Student: A phenylalanine stands out at this site, the only aromatic residue in a patch rich in proline. It belongs to the target, a DUF1425 domain-containing protein from Rhodospirillales.

The target sequence is: MIAIGLGLGLTACAPVPPPPAPPPTDPRVFILPDVPITADAPAVSTQAGLLRVTVRLVNRTPMDIPVVATTDWADAQGRPIRSTVSAPRRLTVPRFGDAVVDSVAPRATAAAFRVRVEFDPAAP

The starting binder, a 66-residue minibinder, is: NLAGYIKFILKRIMDNESDIRELIEYVLEQVPSYEAARAEFEEGLKGFSEKDKEKVLRLLEETHNQ

Modelled complex:
């Protein structure tokens, strides 16, 4: 039964490193071109009848990156939902780490969102 | 977009030579050649003083030559 054993003994090749994952292309998250952060696909859920959006931001650089994340909401017809309480989120994505942006829609009529991430110009 | 990262970080670390060297080492790992790294730094340094430009470019050359 030499033929049975041959296939098993010859599979000792070193693992090939996987290619880098392509950046996310989800149009609902826009990271400005100069910001070397990537985002996972947004997680969408509901909280008390309101849309809730969670975005994980990943920093693979050796420097902490302070950012501002702004979530804009629109209704089912694409009309912007204005909110005086929808403040931009200021956060730092740690070096070689991640951070989470968590947003809740200001109205139950929100049906769409966009998250924009840029460098925080006011960071020390 | 590497140049934008360089500009943003340099604005915050210009007074810390050790941090500038760490940034330089990272950039040298991201591009295929010293010429590419220098081009990214020259682009990121637009708008900085000539003193700061010379400081960073000197450190870049020193780091490359080891």
């Amino acid at each position: 039964m030499i033929a049975i054993g041959l296939g098993l003994g010859l599979t000792a090749c070193a693992p090939v490193p996987p290619p880098p994952a392509p950046p996310p292309t989800d149009p609902r998250v826009f990271i400005l071109p100069d910001v070397p952060i990537t985002a996972d696909a947004p997680a969408v859920s509901t909280q008390a009848g309101l849309l809730r959006v969670t975005v994980r931001l990943v920093n693979r650089t050796p420097m902490d990156i302070p950012v501002v994340a702004t979530t804009d909401w629109a209704d089912a017809q694409g009309r912007p939902i204005r909110s005086t309480v929808s403040a931009p989120r200021r956060l730092t994505v740690p070096r070689f780490g991640d951070a989470v942006v968590d947003s809740v829609a200001p109205r139950a009529t929100a049906a769409a969102f966009r998250v924009r991430v840029e460098f925080d110009p006011a960071a020390p | 977009n590497l140049a934008g990262y360089i500009k943003f970080i340099l604005k915050r670390i210009m007074d810390n030579e050790s941090d500038i060297r760490e940034l330089i080492e990272y950039v040298l790992e991201q591009v295929p050649s010293y010429e590419a790294a220098r081009a990214e730094f020259e682009e990121g340094l637009k708008g900085f003083s000539e003193k700061d430009k010379e400081k960073v470019l000197r450190l870049l050359e020193e780091t490359h030559n080891q």

How do they meet?

Tutor: All structures and outcomes here are computed predictions, untested by experiment. The binder's first helix lies against the target's Phe119, Pro36, Thr61, Met63, Ile65 and Pro66, while its second meets the loop from Thr61 to Met63. Each trial mutates the template, meaning the best binder so far.

Student: Does binding get worse or better with glycine 4 to glutamine and tyrosine 5 to arginine?

Tutor: Much worse, most likely, with no reliable pose. In the first helix, Gly4 only grazes the target, but Tyr5 rests on target Pro36, Thr61 and Ile65 and hydrogen-bonds to Thr61. A charge may suit that largely nonpolar patch poorly, though the two mutations cannot be separated.

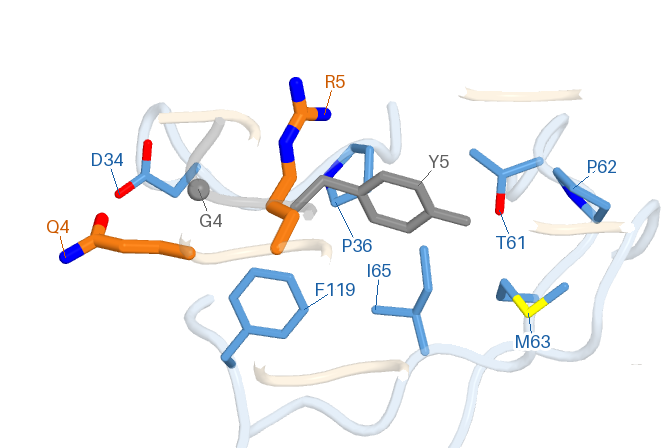
Tyrosine 5 to arginine and glycine 4 to glutamine near target Pro36, Thr61 and Ile65, with old side chains gray, new ones orange and target residues blue. The close-ups each come from a single predicted structure, whose polar contacts are dashed; a bond that most other predictions lack is treated as absent in the text.

Student: Compared with the template, do glutamate 22 to tyrosine and tyrosine 26 to leucine improve binding?

Tutor: No, predicted binding declines sharply, and the placement becomes uncertain. In the template's second helix, Glu22 touches target Pro62 and Met63, and Tyr26 covers Thr61 and Pro62. Aromatic rings stack well on proline, so losing that ring may contribute.

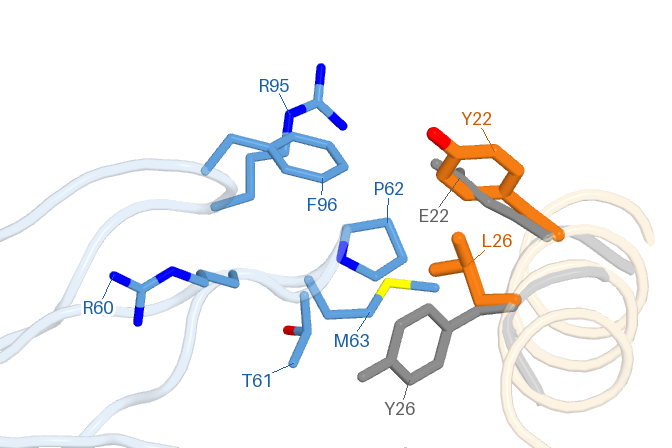
Glutamate 22 to tyrosine and tyrosine 26 to leucine, overlaid on the template pose near target Thr61, Pro62 and Met63.

Student: Do asparagine 1 to serine, arginine 12 to tyrosine, and aspartates 15 and 19 to asparagine help or hurt?

Tutor: They are predicted to hurt. Asn1 originally meets target Pro33 and Asp34, Arg12 brushes Ala123 and Pro124, Asp19 brushes Met63, and Asp15 has no stable contact. The variant lacks a dependable pose, leaving the cause open.

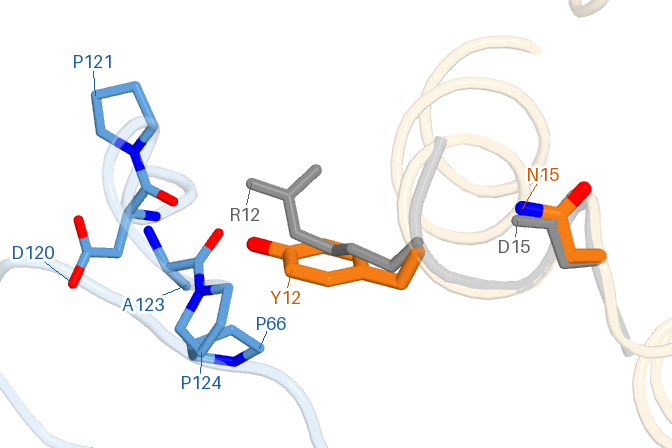
Arginine 12 to tyrosine and aspartate 15 to asparagine, overlaid on the template pose near target Ala123 and Pro124.

Student: Is binding worse or better with tyrosine 26 to tryptophan?

Tutor: Much better, most likely. Trp26 keeps the contacts with target Thr61 and Pro62 and adds a hydrogen bond to the backbone of Arg60. The indole offers a broader face and an NH donor, which plausibly suit this loop. This becomes the template.

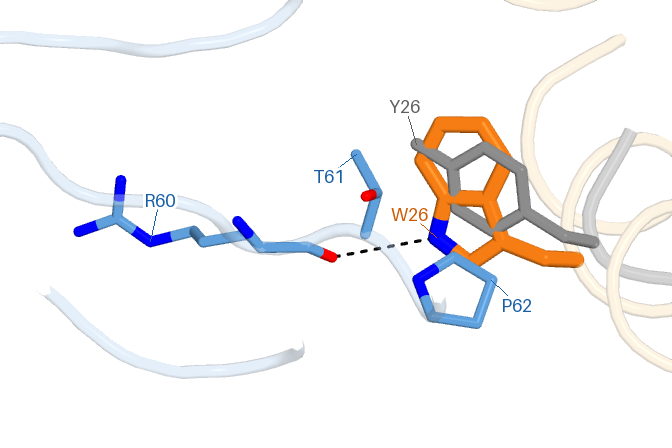
Tyrosine 26 to tryptophan beside target Arg60, Thr61 and Pro62.

Student: Do asparagine 1 to glutamine and glutamate 25 to lysine improve on that template?

Tutor: Yes, predicted binding improves, and both carry forward. Yet Gln1 only skims target Asp34, giving up Asn1's hydrogen bonds to Pro33 and Asp34, and position 25 has no steady contact before or after. The binder's Phe8 newly touches target Asp120, but the contacts offer no clear explanation.

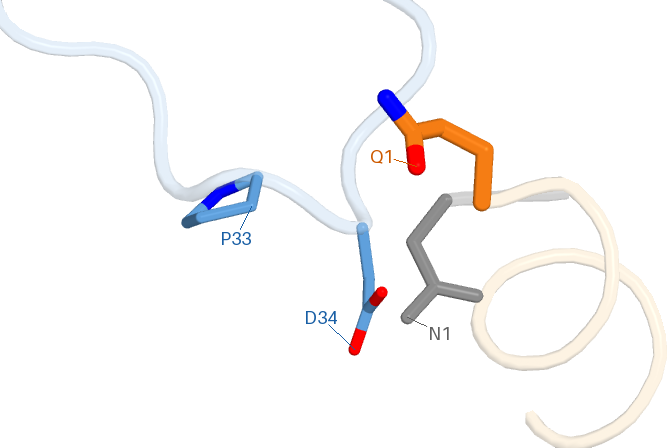
Asparagine 1 to glutamine beside target Pro33 and Asp34.

Student: Do glutamine 1 to serine, glycine 4 to arginine, tyrosine 5 to phenylalanine and histidine 64 to tyrosine help or hurt?

Tutor: They help in the prediction, and all enter the template. Ser1 makes a backbone hydrogen bond to target Asp34. Arg4 reaches where glycine hardly could, lying against Asp34 and Phe119 and hydrogen-bonding to the Pro33 backbone. Phe5 loses the hydrogen bond to Thr61 but keeps the packing and adds Met63. Position 64 stays off the interface.

In the binder's second helix, Asp19 replaces Glu22 in a salt bridge with target Arg95, and Leu23 replaces Glu22 against Met63. No single mutation can take the credit.

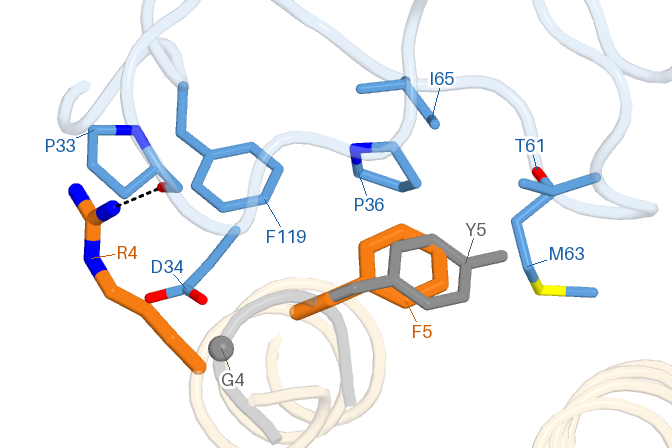
Tyrosine 5 to phenylalanine and glycine 4 to arginine among target Pro33, Asp34, Met63 and Phe119.

Student: Does binding get worse or better with phenylalanine 5 to glutamate and aspartate 19 to glutamine?

Tutor: Far worse, most likely. Glu5 retains only target Pro36 from the ring's broad footprint, and neutral Gln19 loses the salt bridge to Arg95. The pose shifts, with the binder's Phe8 leaving target Pro66 for the loop around Pro36. Either loss could matter.

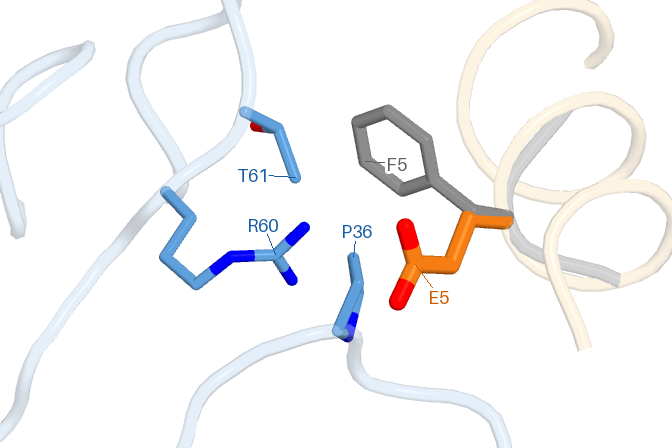
Phenylalanine 5 to glutamate near target Pro36 and Thr61, with the old binder overlaid on the new pose.

Student: Against the template, do arginine 4 to serine, phenylalanine 8 to tryptophan, arginine 12 to methionine and glutamate 22 to tryptophan improve binding?

Tutor: No, computed binding declines steeply. Ser4 loses target Pro33 and Asp34, and Met12 loses Pro124. Trp8 hydrogen-bonds to the Pro124 backbone, while Trp22 moves from Pro62 to Pro36 and Thr61. The binder shifts, pulling its Phe5 off target Met63 and Ile65 and breaking the Arg95 salt bridge. The bulkier rings may make their new contacts at the expense of the original fit.

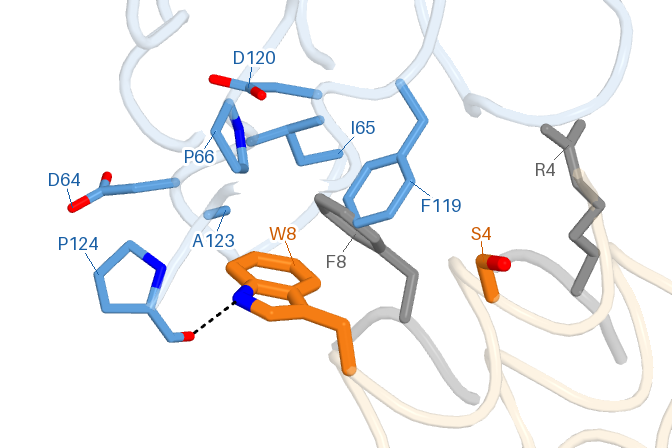
Phenylalanine 8 to tryptophan and arginine 4 to serine near target Pro66, Phe119 and Pro124.

Student: Does arginine 12 to phenylalanine help or hurt?

Tutor: It is predicted to hurt badly. Phe12 keeps target Pro124 and adds Pro66, while the binder's Phe8 loses Asp120. That small exchange hardly explains so large a drop.

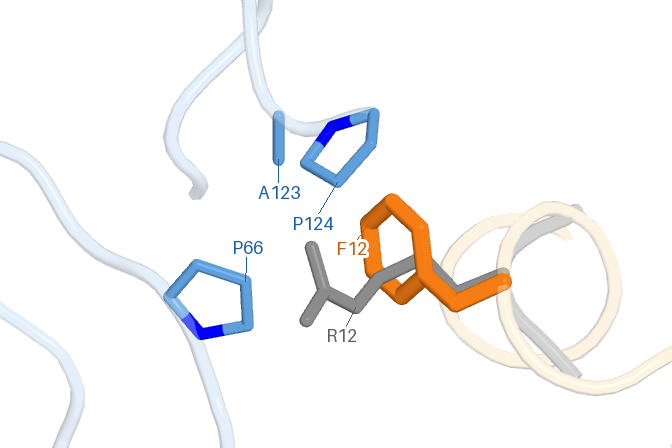
Arginine 12 to phenylalanine beside target Pro66, Ala123 and Pro124.

Student: Is binding worse or better with arginine 4 to leucine, phenylalanine 5 to asparagine, phenylalanine 8 to serine and arginine 12 to glutamate?

Tutor: Much worse, most likely, and no convincing pose emerges. The first helix gives up both rings that touch target Phe119, along with the arginines reaching Asp34 and Pro124. Small polar side chains probably cannot cover this nonpolar surface, though the blame cannot be divided.

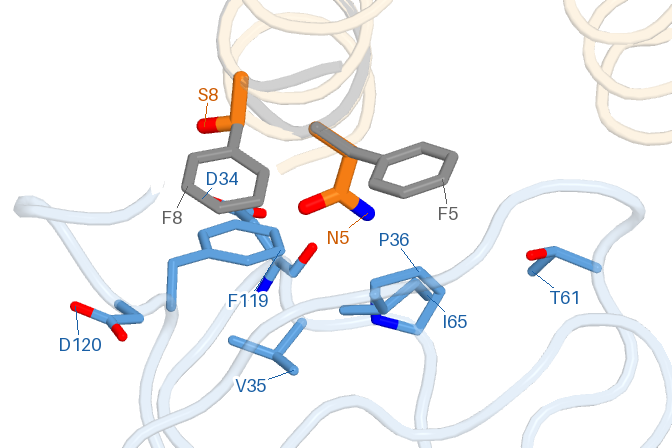
Phenylalanine 5 to asparagine and phenylalanine 8 to serine, overlaid on the template pose near target Pro36, Ile65 and Phe119.

Student: Does arginine 12 to asparagine improve binding over the template?

Tutor: No, predicted binding falls a long way. Asn12 still touches target Pro124, and the binder's Phe8 gains Ala123, so contacts do not account for it. Both phenylalanine and asparagine remove a positive charge, which might matter near target Asp120, but no salt bridge is modelled there.

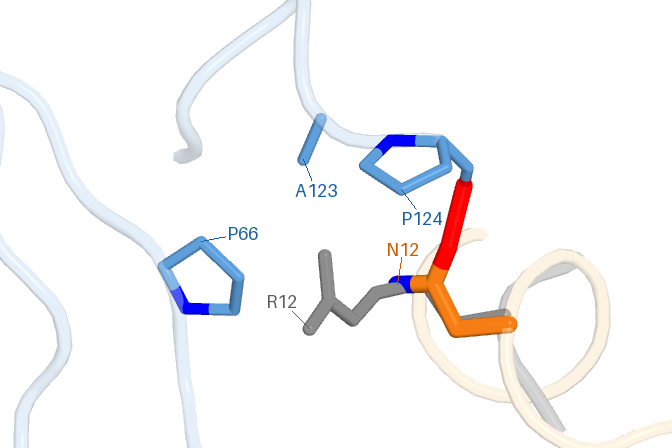
Arginine 12 to asparagine beside target Pro66, Ala123 and Pro124.

Student: Do phenylalanine 5 to alanine, arginine 12 to isoleucine, leucine 23 to arginine and tryptophan 26 to phenylalanine help or hurt?

Tutor: They are expected to hurt greatly, leaving no trustworthy pose. Position 5 loses its ring, the residues facing target Pro124 and Pro62 shrink, and a charge replaces the leucine against Met63. Any of these could contribute.

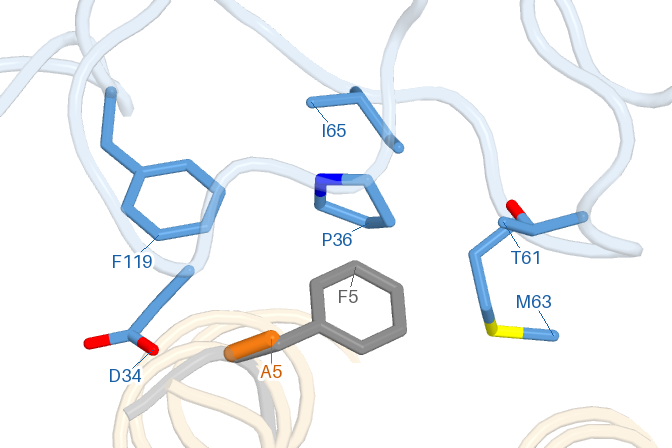
Phenylalanine 5 to alanine, overlaid on the template pose near target Pro36, Met63 and Ile65.

Student: Does binding get worse or better with phenylalanine 5 to glutamine?

Tutor: Far worse, most likely, and the binder finds no settled placement. This mutation isolates the ring that spans target Pro36, Thr61, Met63, Ile65 and Phe119. A flexible, polar amide presumably cannot replace that flat hydrophobic surface.

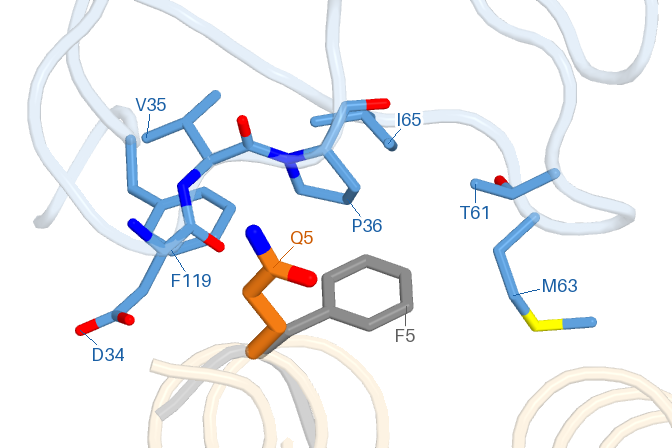
Phenylalanine 5 to glutamine, overlaid on the template pose near target Pro36, Ile65 and Phe119.

Student: Compared with the template, do arginine 4 to lysine and phenylalanine 8 to isoleucine improve binding?

Tutor: No, modelled binding declines. Lys4 keeps target Phe119 but loses Asp34 and the Pro33 hydrogen bond. Ile8 keeps Pro66 and Phe119 but loses Asp120. Preserving charge and hydrophobicity seems insufficient, so shape may matter at either position.

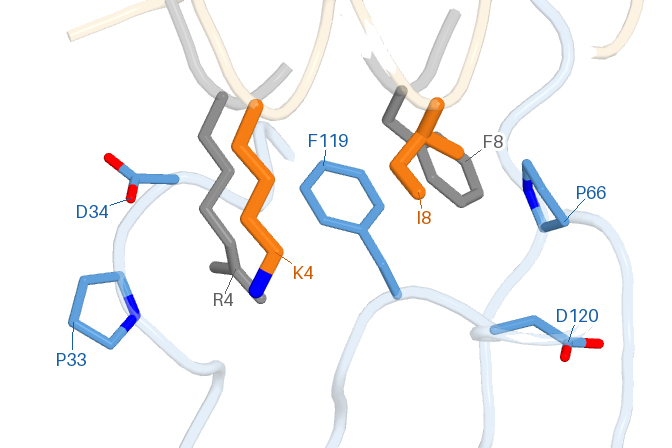
Phenylalanine 8 to isoleucine and arginine 4 to lysine near target Asp34, Pro66 and Phe119.

Student: Do phenylalanine 8 to leucine and isoleucine 9 to glycine help or hurt?

Tutor: They hurt severely in the prediction. Leu8 loses target Asp120, and Gly9 scarcely reaches Met63, which Ile9 covers in the template. The binder's Leu23 also leaves Met63 as Ile13 moves in, Glu22 takes over the Arg95 salt bridge, and Trp26 regains a hydrogen bond to Arg60. These substitutes apparently fall short, and glycine may also destabilize the helix.

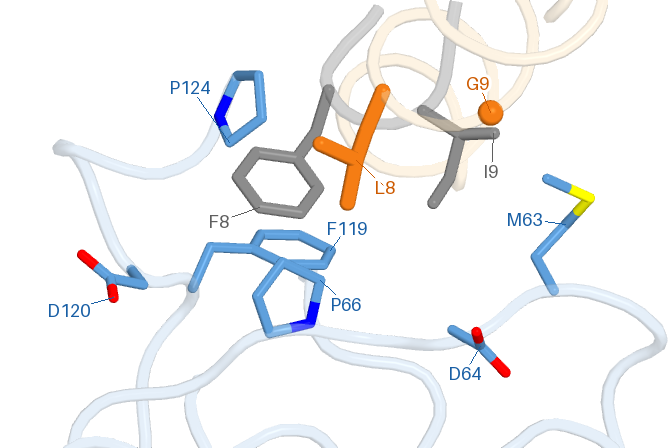
Phenylalanine 8 to leucine and isoleucine 9 to glycine near target Met63, Pro66 and Phe119.

Student: Is binding worse or better with tryptophan 26 to leucine?

Tutor: Much worse, most likely, with no credible pose. Leucine is hydrophobic but lacks the flat face that Trp26 lays over target Thr61 and Pro62. Since tryptophan also outdoes tyrosine, the loop seems to favor a broad ring.

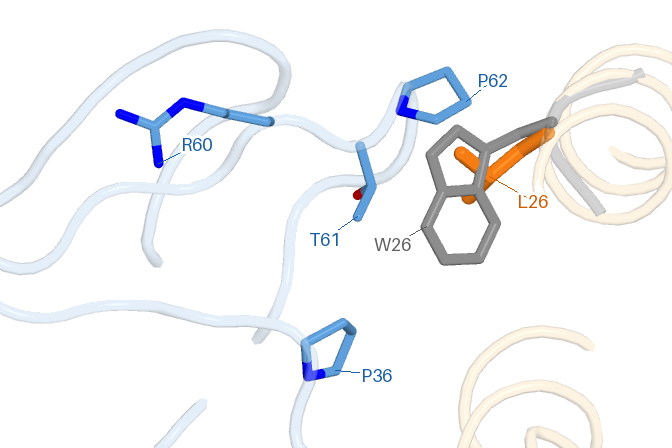
Tryptophan 26 to leucine, overlaid on the template pose near target Arg60, Thr61 and Pro62.

Student: Do phenylalanine 8 to tyrosine and glutamate 22 to tyrosine improve on the template?

Tutor: No, predicted binding declines sharply. Tyr8 trades target Asp120 for Ala123, and Tyr22 adds Thr61 and a hydrogen bond to the Arg60 backbone. But the pose shifts: Trp26 loses target Thr61, Leu23 loses Met63, and Asp19 loses Arg95. Tyr22 may compete with Trp26 for the loop, though Tyr8 could also be responsible.

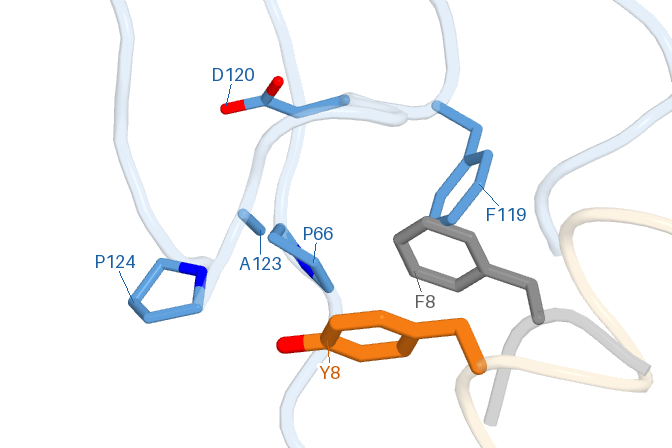
Phenylalanine 8 to tyrosine near target Pro66, Phe119 and Ala123.

Student: Which design is best overall?

Tutor: The template carrying Ser1, Arg4, Phe5, Lys25, Trp26 and Tyr64. It is predicted to bind far better than the start, with a confidently modelled interface.

Its sequence is: SLARFIKFILKRIMDNESDIRELIKWVLEQVPSYEAARAEFEEGLKGFSEKDKEKVLRLLEETYNQ

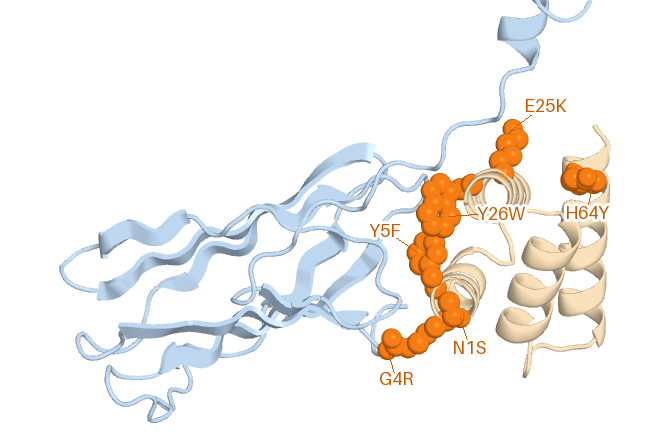
The final complex, with the target pale blue, the binder pale orange and side chains that differ from the start as orange spheres.

Student: What does this target want from a binder?

Tutor: The predictions favor an aromatic ring at binder position 5, on the nonpolar patch from target Pro36 to Phe119, and tryptophan at 26, over Thr61 and Pro62. They also favor arginine at 12, for unclear reasons.

With evidence only from combined mutations, they favor Phe8 against target Pro66 and Phe119, Ile9 and Leu23 around Met63, Arg4 beside Pro33 and Asp34, and Asp19 paired with Arg95.

They argue against polar or charged side chains at 5, leucine at 26 and, more tentatively, large rings at 22, whose new contacts come with a displaced binder.